The starting design was a 74-residue minibinder whose two helices lay against a largely helical surface of its target, a bacterial DUF3703 domain-containing protein.

Target: MNHDDGSTLTARILEELTLSDLLVESGDLNLAFHHLERAHVLGQASTYQHTRIHWRMLKIAVKQHSAREIWGQIIRIIGASTKTPFGIYPKGNTGRADVWFFKTMPIPEDLQKILAGK

Starting binder: PPPGSPAGRAEQRAEDRRILRPALAALYALEEAVKANYEAVKDSEGLTEDMRQWFQDMFDDFPEAKAKIAALIQ

Computed backbone of the complex, before any changes:
């Protein structure tokens, strides 16, 4: 598992952020957010990357006028900026507000089957 | 009320404001905490270039974020 070398990971994060920024410019906010979700998975171990990804998510949420996403991203920025987040987030956390750090959510049955190896 | 009706839209706007007012207050508190943290560490030998850039990015973004969220509460 040598694909996590720091320069390669940083380059992939920057690629996702660049794609997101271009998509914001073109008005495709949902796809832009999707690329931030990918960047979040890659960068959540670094306080710098983790926080700057959530700032971008917040800016998109403001453009979308999504009160719940705005709230969720502000809470996530506070959490990221006050902790060393390595290993704190659930595996595969996309950073979307509906995957709450402080909330229990029911896991859909199809995902439960996937997680159980079926 | 039905989600697309005038009453349903008014209820959604009221709910948004109930969420956004504490969100804006939290953003102001975050700004003060980031400023205080910067003042505590700005002369530290342990402050990395990534951390300096992190502080600068946050300071650059706070004014617009506050203004835009405040506008949504109107």
């Amino acid at each position: 598992m040598n694909h996590d070398d720091g320069s390669t990971l940083t380059a992939r994060i920057l690629e996702e952020l660049t794609l997101s920024d271009l998509l914001v410019e073109s008005g495709d906010l949902n796809l832009a957010f999707h690329h931030l979700e990918r960047a979040h998975v890659l960068g959540q171990a670094s306080t710098y990357q983790h926080t700057r990804i959530h700032w971008r998510m917040l800016k998109i949420a403001v453009k979308q006028h999504s009160a719940r996403e705005i709230w969720g991203q502000i809470i996530r920025i506070i959490g990221a900026s006050t902790k060393t987040p390595f290993g704190i987030y659930p595996k595969g956390n996309t950073g979307r507000a509906d995957v709450w750090f402080f909330k229990t959510m029911p896991i859909p049955e199809d995902l439960q089957k996937i997680l159980a190896g079926k | 009320p039905p989600p697309g009706s005038p009453a349903g839209r008014a209820e959604q706007r009221a709910e948004d404001r109930r969420i956004l007012r504490p969100a804006l207050a939290a953003l102001y508190a975050l700004e003060e905490a980031v400023k205080a943290n910067y003042e505590a560490v700005k002369d530290s030998e342990g402050l990395t270039e990534d951390m300096r850039q992190w502080f600068q990015d946050m300071f650059d973004d706070f004014p617009e974020a506050k203004a835009k969220i405040a506008a949504l509460i109107q």

All structures and outcomes here were predicted computationally, and none was measured in an experiment.

On the binder's first helix, Asp16, Ile19, Leu20 and Ala23 covered a target patch formed by Ala67, Arg68, Ile70 and Trp71, while Leu30 met target Ile77 and Ile78. On the second helix, Trp54 lay against target Tyr48 and Thr51, and Met58, Asp61, Phe62 and Ala65 gathered around target Trp55. Farther along, Lys68, Ile69 and Leu72 touched target Val62, Ile70 and His65, respectively. Each mutant was compared with the reference, the best design up to that point.

## Mutant 1: position 69

Changing isoleucine 69 to asparagine was predicted to be severely damaging. The isoleucine had rested against target Ile70, and the mutant could not be placed reliably. A polar amide probably made a poor partner for that hydrocarbon side chain.

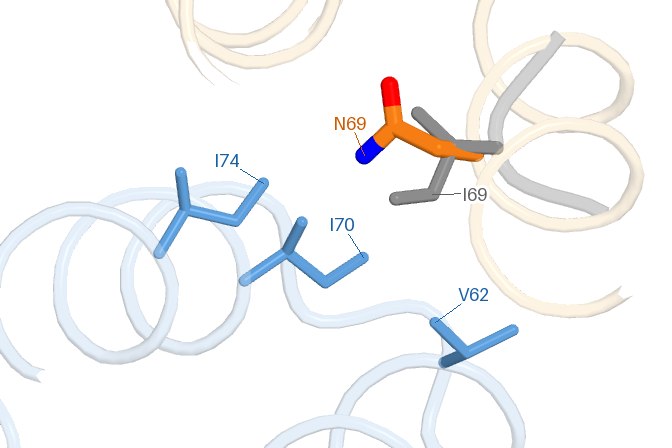
Isoleucine 69 (gray) to asparagine (orange), overlaid on the reference pose, with target Val62, Ile70 and Ile74 in blue. These views use one predicted model apiece and draw its polar contacts as dashes; the description keeps to bonds found in a majority of the models.

## Mutant 2: position 20

Mutating leucine 20 to valine was also predicted to be highly damaging. Leucine had reached target Ala67 and Ile70, whereas the shorter valine kept only Ala67, suggesting that reach mattered. Elsewhere, binder Met58 lost target Thr51, and binder Ala26 gained target Trp71.

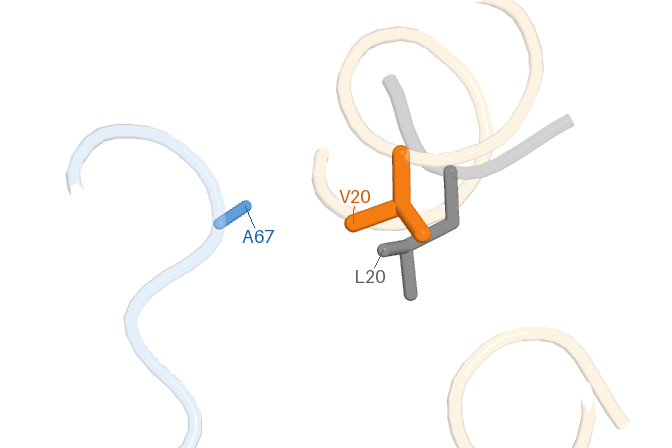
Leucine 20 to valine, overlaid in the mutant's pose, beside target Ala67.

## Mutant 3: position 19

For isoleucine 19 to leucine, the predicted effect was damaging. The side chain kept target Ala67 and Arg68 but lost Trp71, and the binder shifted, gaining a hydrogen bond from its Asp61 to target Trp55. Since isoleucine and leucine are isomers, the likely cause was shape: isoleucine branches closer to the backbone.

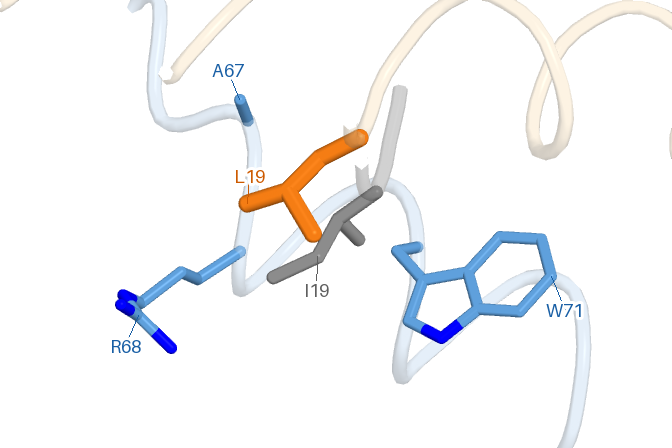
Isoleucine 19 to leucine, with target Ala67, Arg68 and Trp71.

## Mutant 4: position 69

The mutation of isoleucine 69 to tryptophan was predicted to be very damaging. Where isoleucine had fitted against target Ile70, the large indole gave no dependable arrangement. Together with the asparagine result, this suggested a need for a side chain both nonpolar and moderate in size.

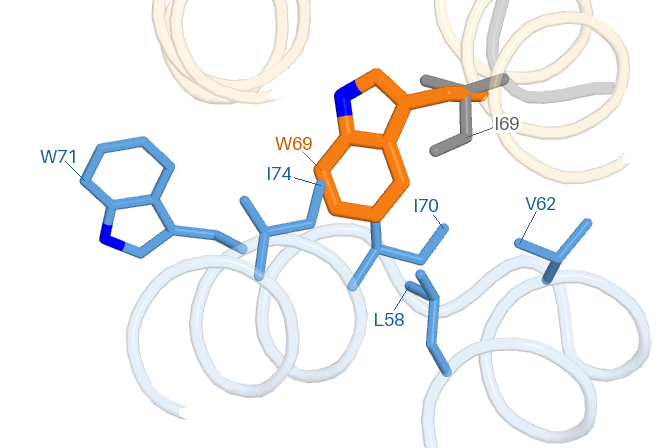
Isoleucine 69 to tryptophan, overlaid on the reference pose, among target Leu58, Val62, Ile70, Trp71 and Ile74.

## Mutant 5: position 23

Alanine 23 to phenylalanine came out as severely damaging in the prediction. Alanine's methyl group had sat against target Trp71, and with phenylalanine the binder's placement became uncertain. The helices probably approached too closely here to admit a ring.

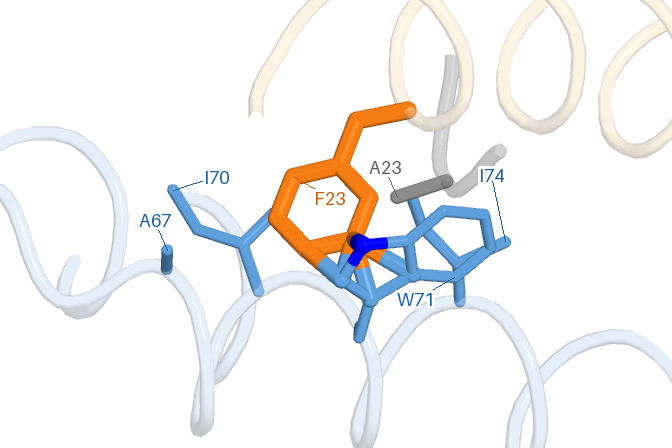
Alanine 23 to phenylalanine, facing target Ala67, Ile70, Trp71 and Ile74.

## Mutant 6: position 20

A strongly damaging effect was predicted for leucine 20 to tryptophan. No trustworthy complex replaced the one in which leucine met target Ala67 and Ile70. If valine had been too short for this site, tryptophan was plausibly too bulky.

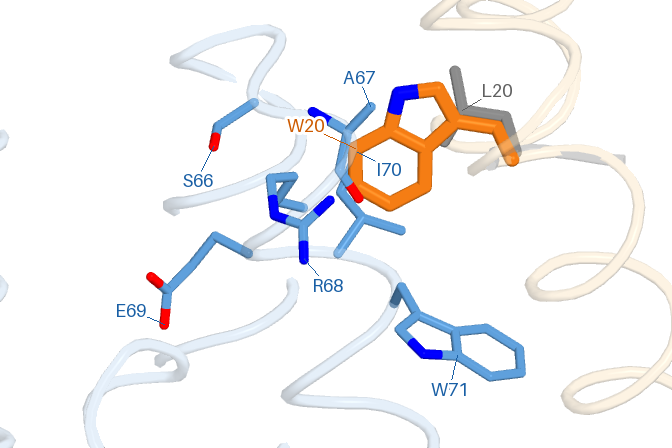
Leucine 20 to tryptophan, overlaid on the reference pose, along target Ser66 through Trp71.

## Mutant 7: position 23

Changing alanine 23 to leucine was predicted to be highly damaging. Alanine's contact with target Trp71 again gave way to an uncertain placement. Aliphatic and aromatic replacements had now fared alike, which pointed to size as the problem.

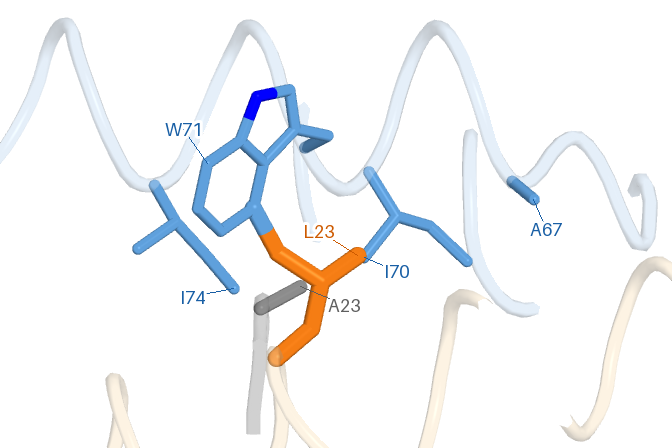
Alanine 23 to leucine, with target Ala67, Ile70, Trp71 and Ile74.

## Mutant 8: position 26

On the first helix, alanine 26 to leucine was predicted to be advantageous. Alanine had only grazed target Ile74 and Ile78, while leucine settled against both and extended to Trp71, Leu111 and Leu115. Filling this hydrophobic pocket apparently outweighed losses elsewhere, including the hydrogen bond from binder Trp54 to target Thr51. Unlike Ala23, this alanine seemed to have had room to grow. The mutant became the reference.

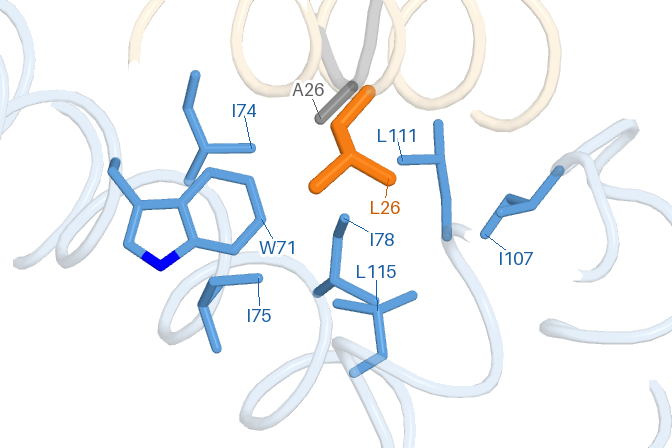
Alanine 26 to leucine, overlaid in the mutant's pose, among target Trp71, Ile74, Ile78, Leu111 and Leu115.

## Mutant 9: position 30

Leucine 30 to proline was predicted to be severely damaging. Leucine had leaned on target Ile77, and the mutant had no well-defined position on the target. Proline lacks the backbone hydrogen that helical hydrogen bonding requires, so it probably disturbed the first helix as well as removing a contact.

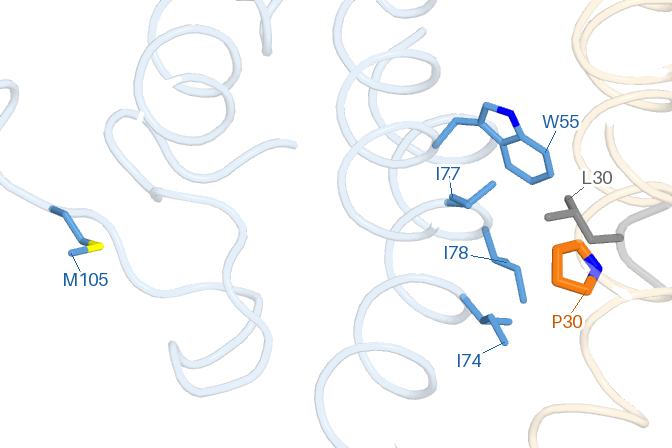
Leucine 30 to proline, near target Trp55, Ile74, Ile77, Ile78 and Met105.

## Mutant 10: position 72

Near the end of the second helix, leucine 72 to alanine was predicted to be damaging. Leucine had touched target His65, but alanine, presumably too short, made no lasting contact. Target Arg68 also lost its salt bridge with binder Glu15 and its contact with binder Ile19.

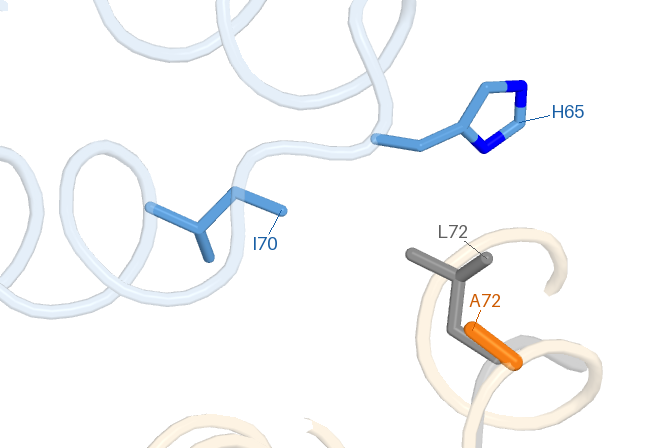
Leucine 72 to alanine, beside target His65 and Ile70.

## Mutant 11: position 72

The prediction for leucine 72 to serine was likewise damaging. Serine merely brushed target His65, against which leucine had rested. With both small replacements faring worse, this site appeared to benefit from leucine's larger nonpolar surface.

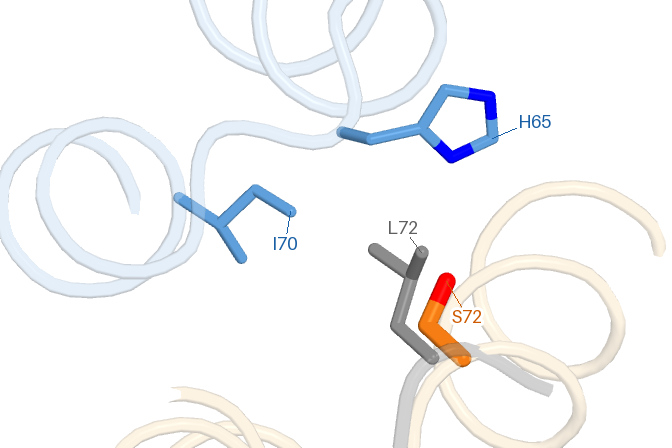
Leucine 72 to serine, beside target His65 and Ile70.

## Mutant 12: position 27

Shortening leucine 27 to valine, on the first helix, was predicted to be damaging. The residue traded target Trp55 for Ile74, and binder Leu30 lost target Ile77. Valine's shorter reach and lower preference for helices may both have contributed.

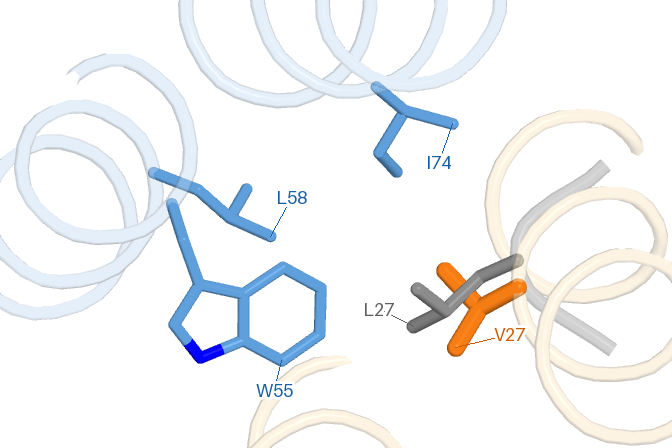
Leucine 27 to valine, with target Trp55, Leu58 and Ile74.

## Mutant 13: position 47

In the loop between the binder's helices, leucine 47 to arginine was predicted to be tolerated, with little net change. Leucine had touched target Ile88, whereas arginine found no stable partner. The binder shifted: its Leu26 lost target Ile78, its Met51 lost target Ile88, and its Leu27 gained target Ile74. These contacts did not readily explain the neutral outcome, and the mutation was not kept.

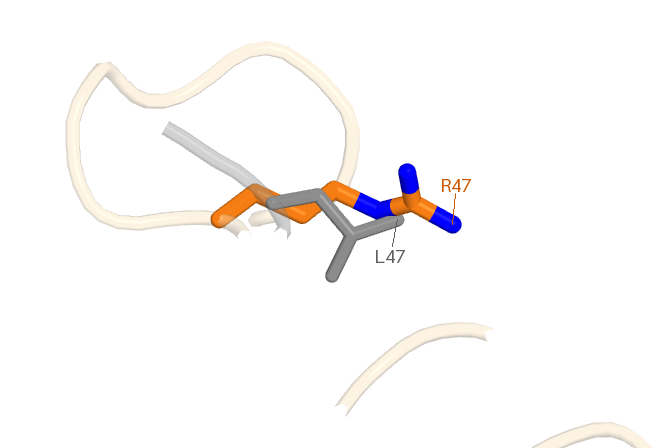
Leucine 47 to arginine, overlaid in the mutant's pose, with no target residue near enough to draw.

## Mutant 14: position 37

Asparagine 37 to leucine, late in the first helix, was predicted to be strongly damaging. Asparagine had lain against Phe101 in a target loop, but leucine held no consistent contact. The binder moved, and its Leu26 lost target Ile78. The site may have depended on the polar amide, despite its aromatic neighbor.

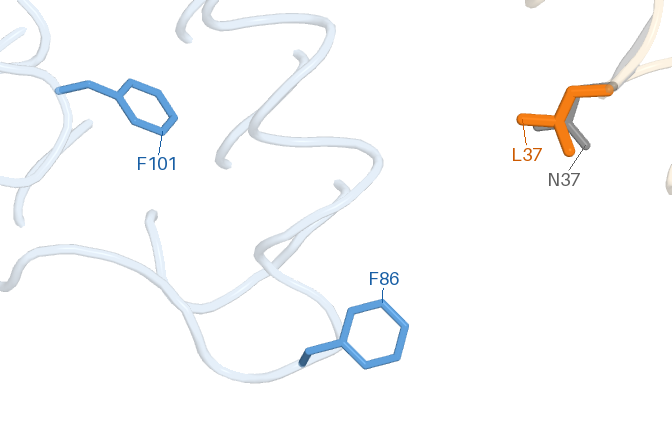
Asparagine 37 to leucine, near target Phe86 and Phe101.

## Mutant 15: position 32

Changing glutamate 32 to glutamine was predicted to be tolerated and essentially neutral. Neither side chain engaged the target steadily from this first-helix position, which probably explained why removing the charge mattered little. The reference kept glutamate.

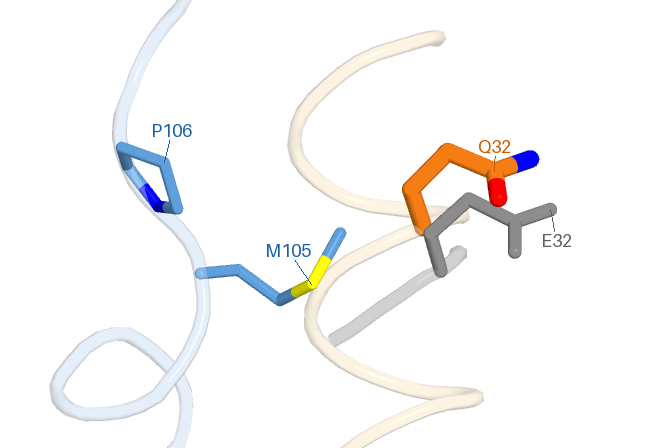
Glutamate 32 to glutamine, with target Met105 and Pro106.

## Mutant 16: position 20

For leucine 20 to proline, the predicted effect was severely damaging. Proline gave up leucine's contacts with target Ala67 and Ile70 and only skimmed Trp71. The binder shifted, and although its Trp54 gained target Phe102, its Asp16 and Ile19 lost contacts. A distorted helix may have compounded the poor fit inferred for valine and tryptophan here.

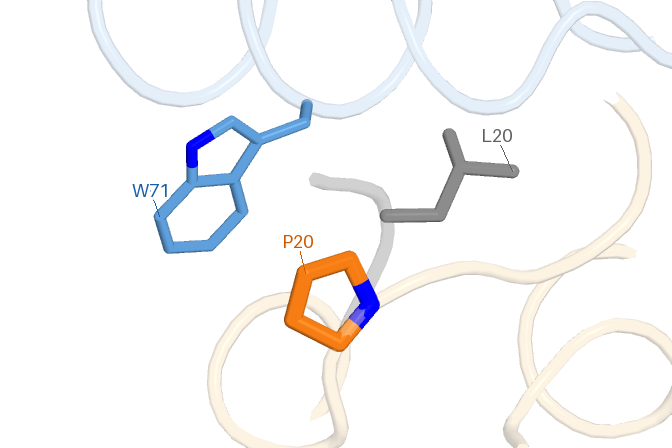
Leucine 20 to proline, overlaid in the mutant's pose, beside target Trp71.

## Mutant 17: position 51

Methionine 51 to leucine, early in the second helix, was predicted to be advantageous. Both residues nestled against target Phe86 and Ile88, so the contacts did not explain the gain, though the less flexible leucine may have fitted more readily. Leu51 joined Leu26 in the new reference.

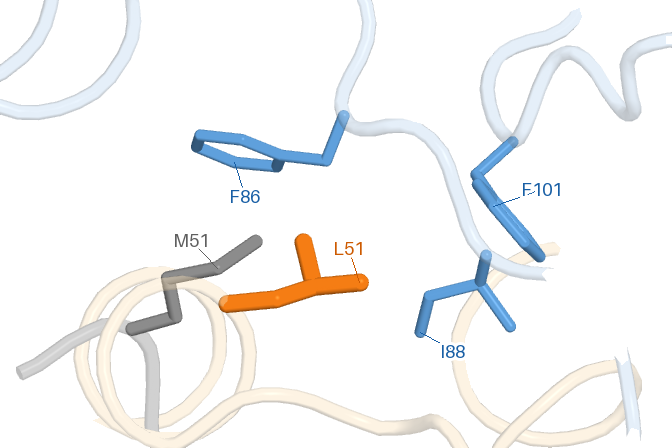
Methionine 51 to leucine, with target Phe86, Ile88 and Phe101.

## Mutant 18: position 65

Mutating alanine 65 to leucine, on the second helix, was predicted to be advantageous. Alanine had reached only target Trp55, while leucine added Lys59 and Val62, probably burying more nonpolar surface, including the lysine's hydrocarbon stem. Binder Trp54 also gained target Arg52 and Trp55, although binder Leu30 lost target Ile78. The mutation was kept.

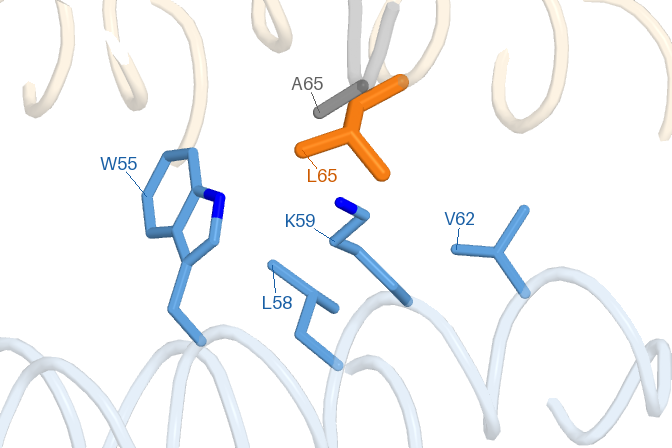
Alanine 65 to leucine, among target Trp55, Leu58, Lys59 and Val62.

## What the predictions favored

The best design in the series carried Leu26, Leu51 and Leu65, a combination predicted to be highly advantageous over the start.

Final binder: PPPGSPAGRAEQRAEDRRILRPALALLYALEEAVKANYEAVKDSEGLTEDLRQWFQDMFDDFPELKAKIAALIQ

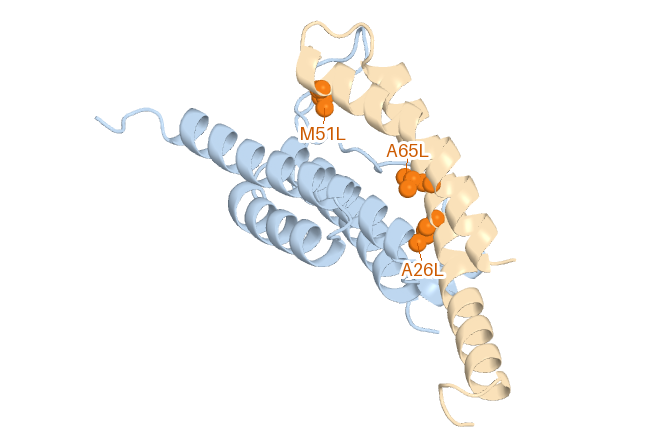
The final complex, with the target pale blue, the binder pale orange and the side chains that differ from the start as orange spheres.

The predictions favored a mostly hydrophobic binding face, with each side chain sized to its site. On the binder's first helix, this meant Ile19, Leu20 and a small Ala23 against the target patch from Ala67 to Trp71, Leu26 in the pocket lined by target Trp71, Ile74, Ile78, Leu111 and Leu115, and leucines at 27 and 30. Binder Asn37 was a polar exception, hydrogen-bonding to the backbone of target Phe101 in the final model.

On the second helix, they favored Leu51 against target Phe86 and Ile88, Leu65 across target Trp55, Lys59 and Val62, Ile69 against target Ile70, and Leu72 against target His65. Binder Trp54, Met58, Asp61 and Phe62 also surrounded target Trp55 but were never varied, while positions 32 and 47 each tolerated the replacement tried.

In the binder, the predictions argued against proline in the first helix, added bulk at 20, 23 or 69, shorter side chains at 20, 27 or 72, a polar residue at 69, and leucine at 19 or 37.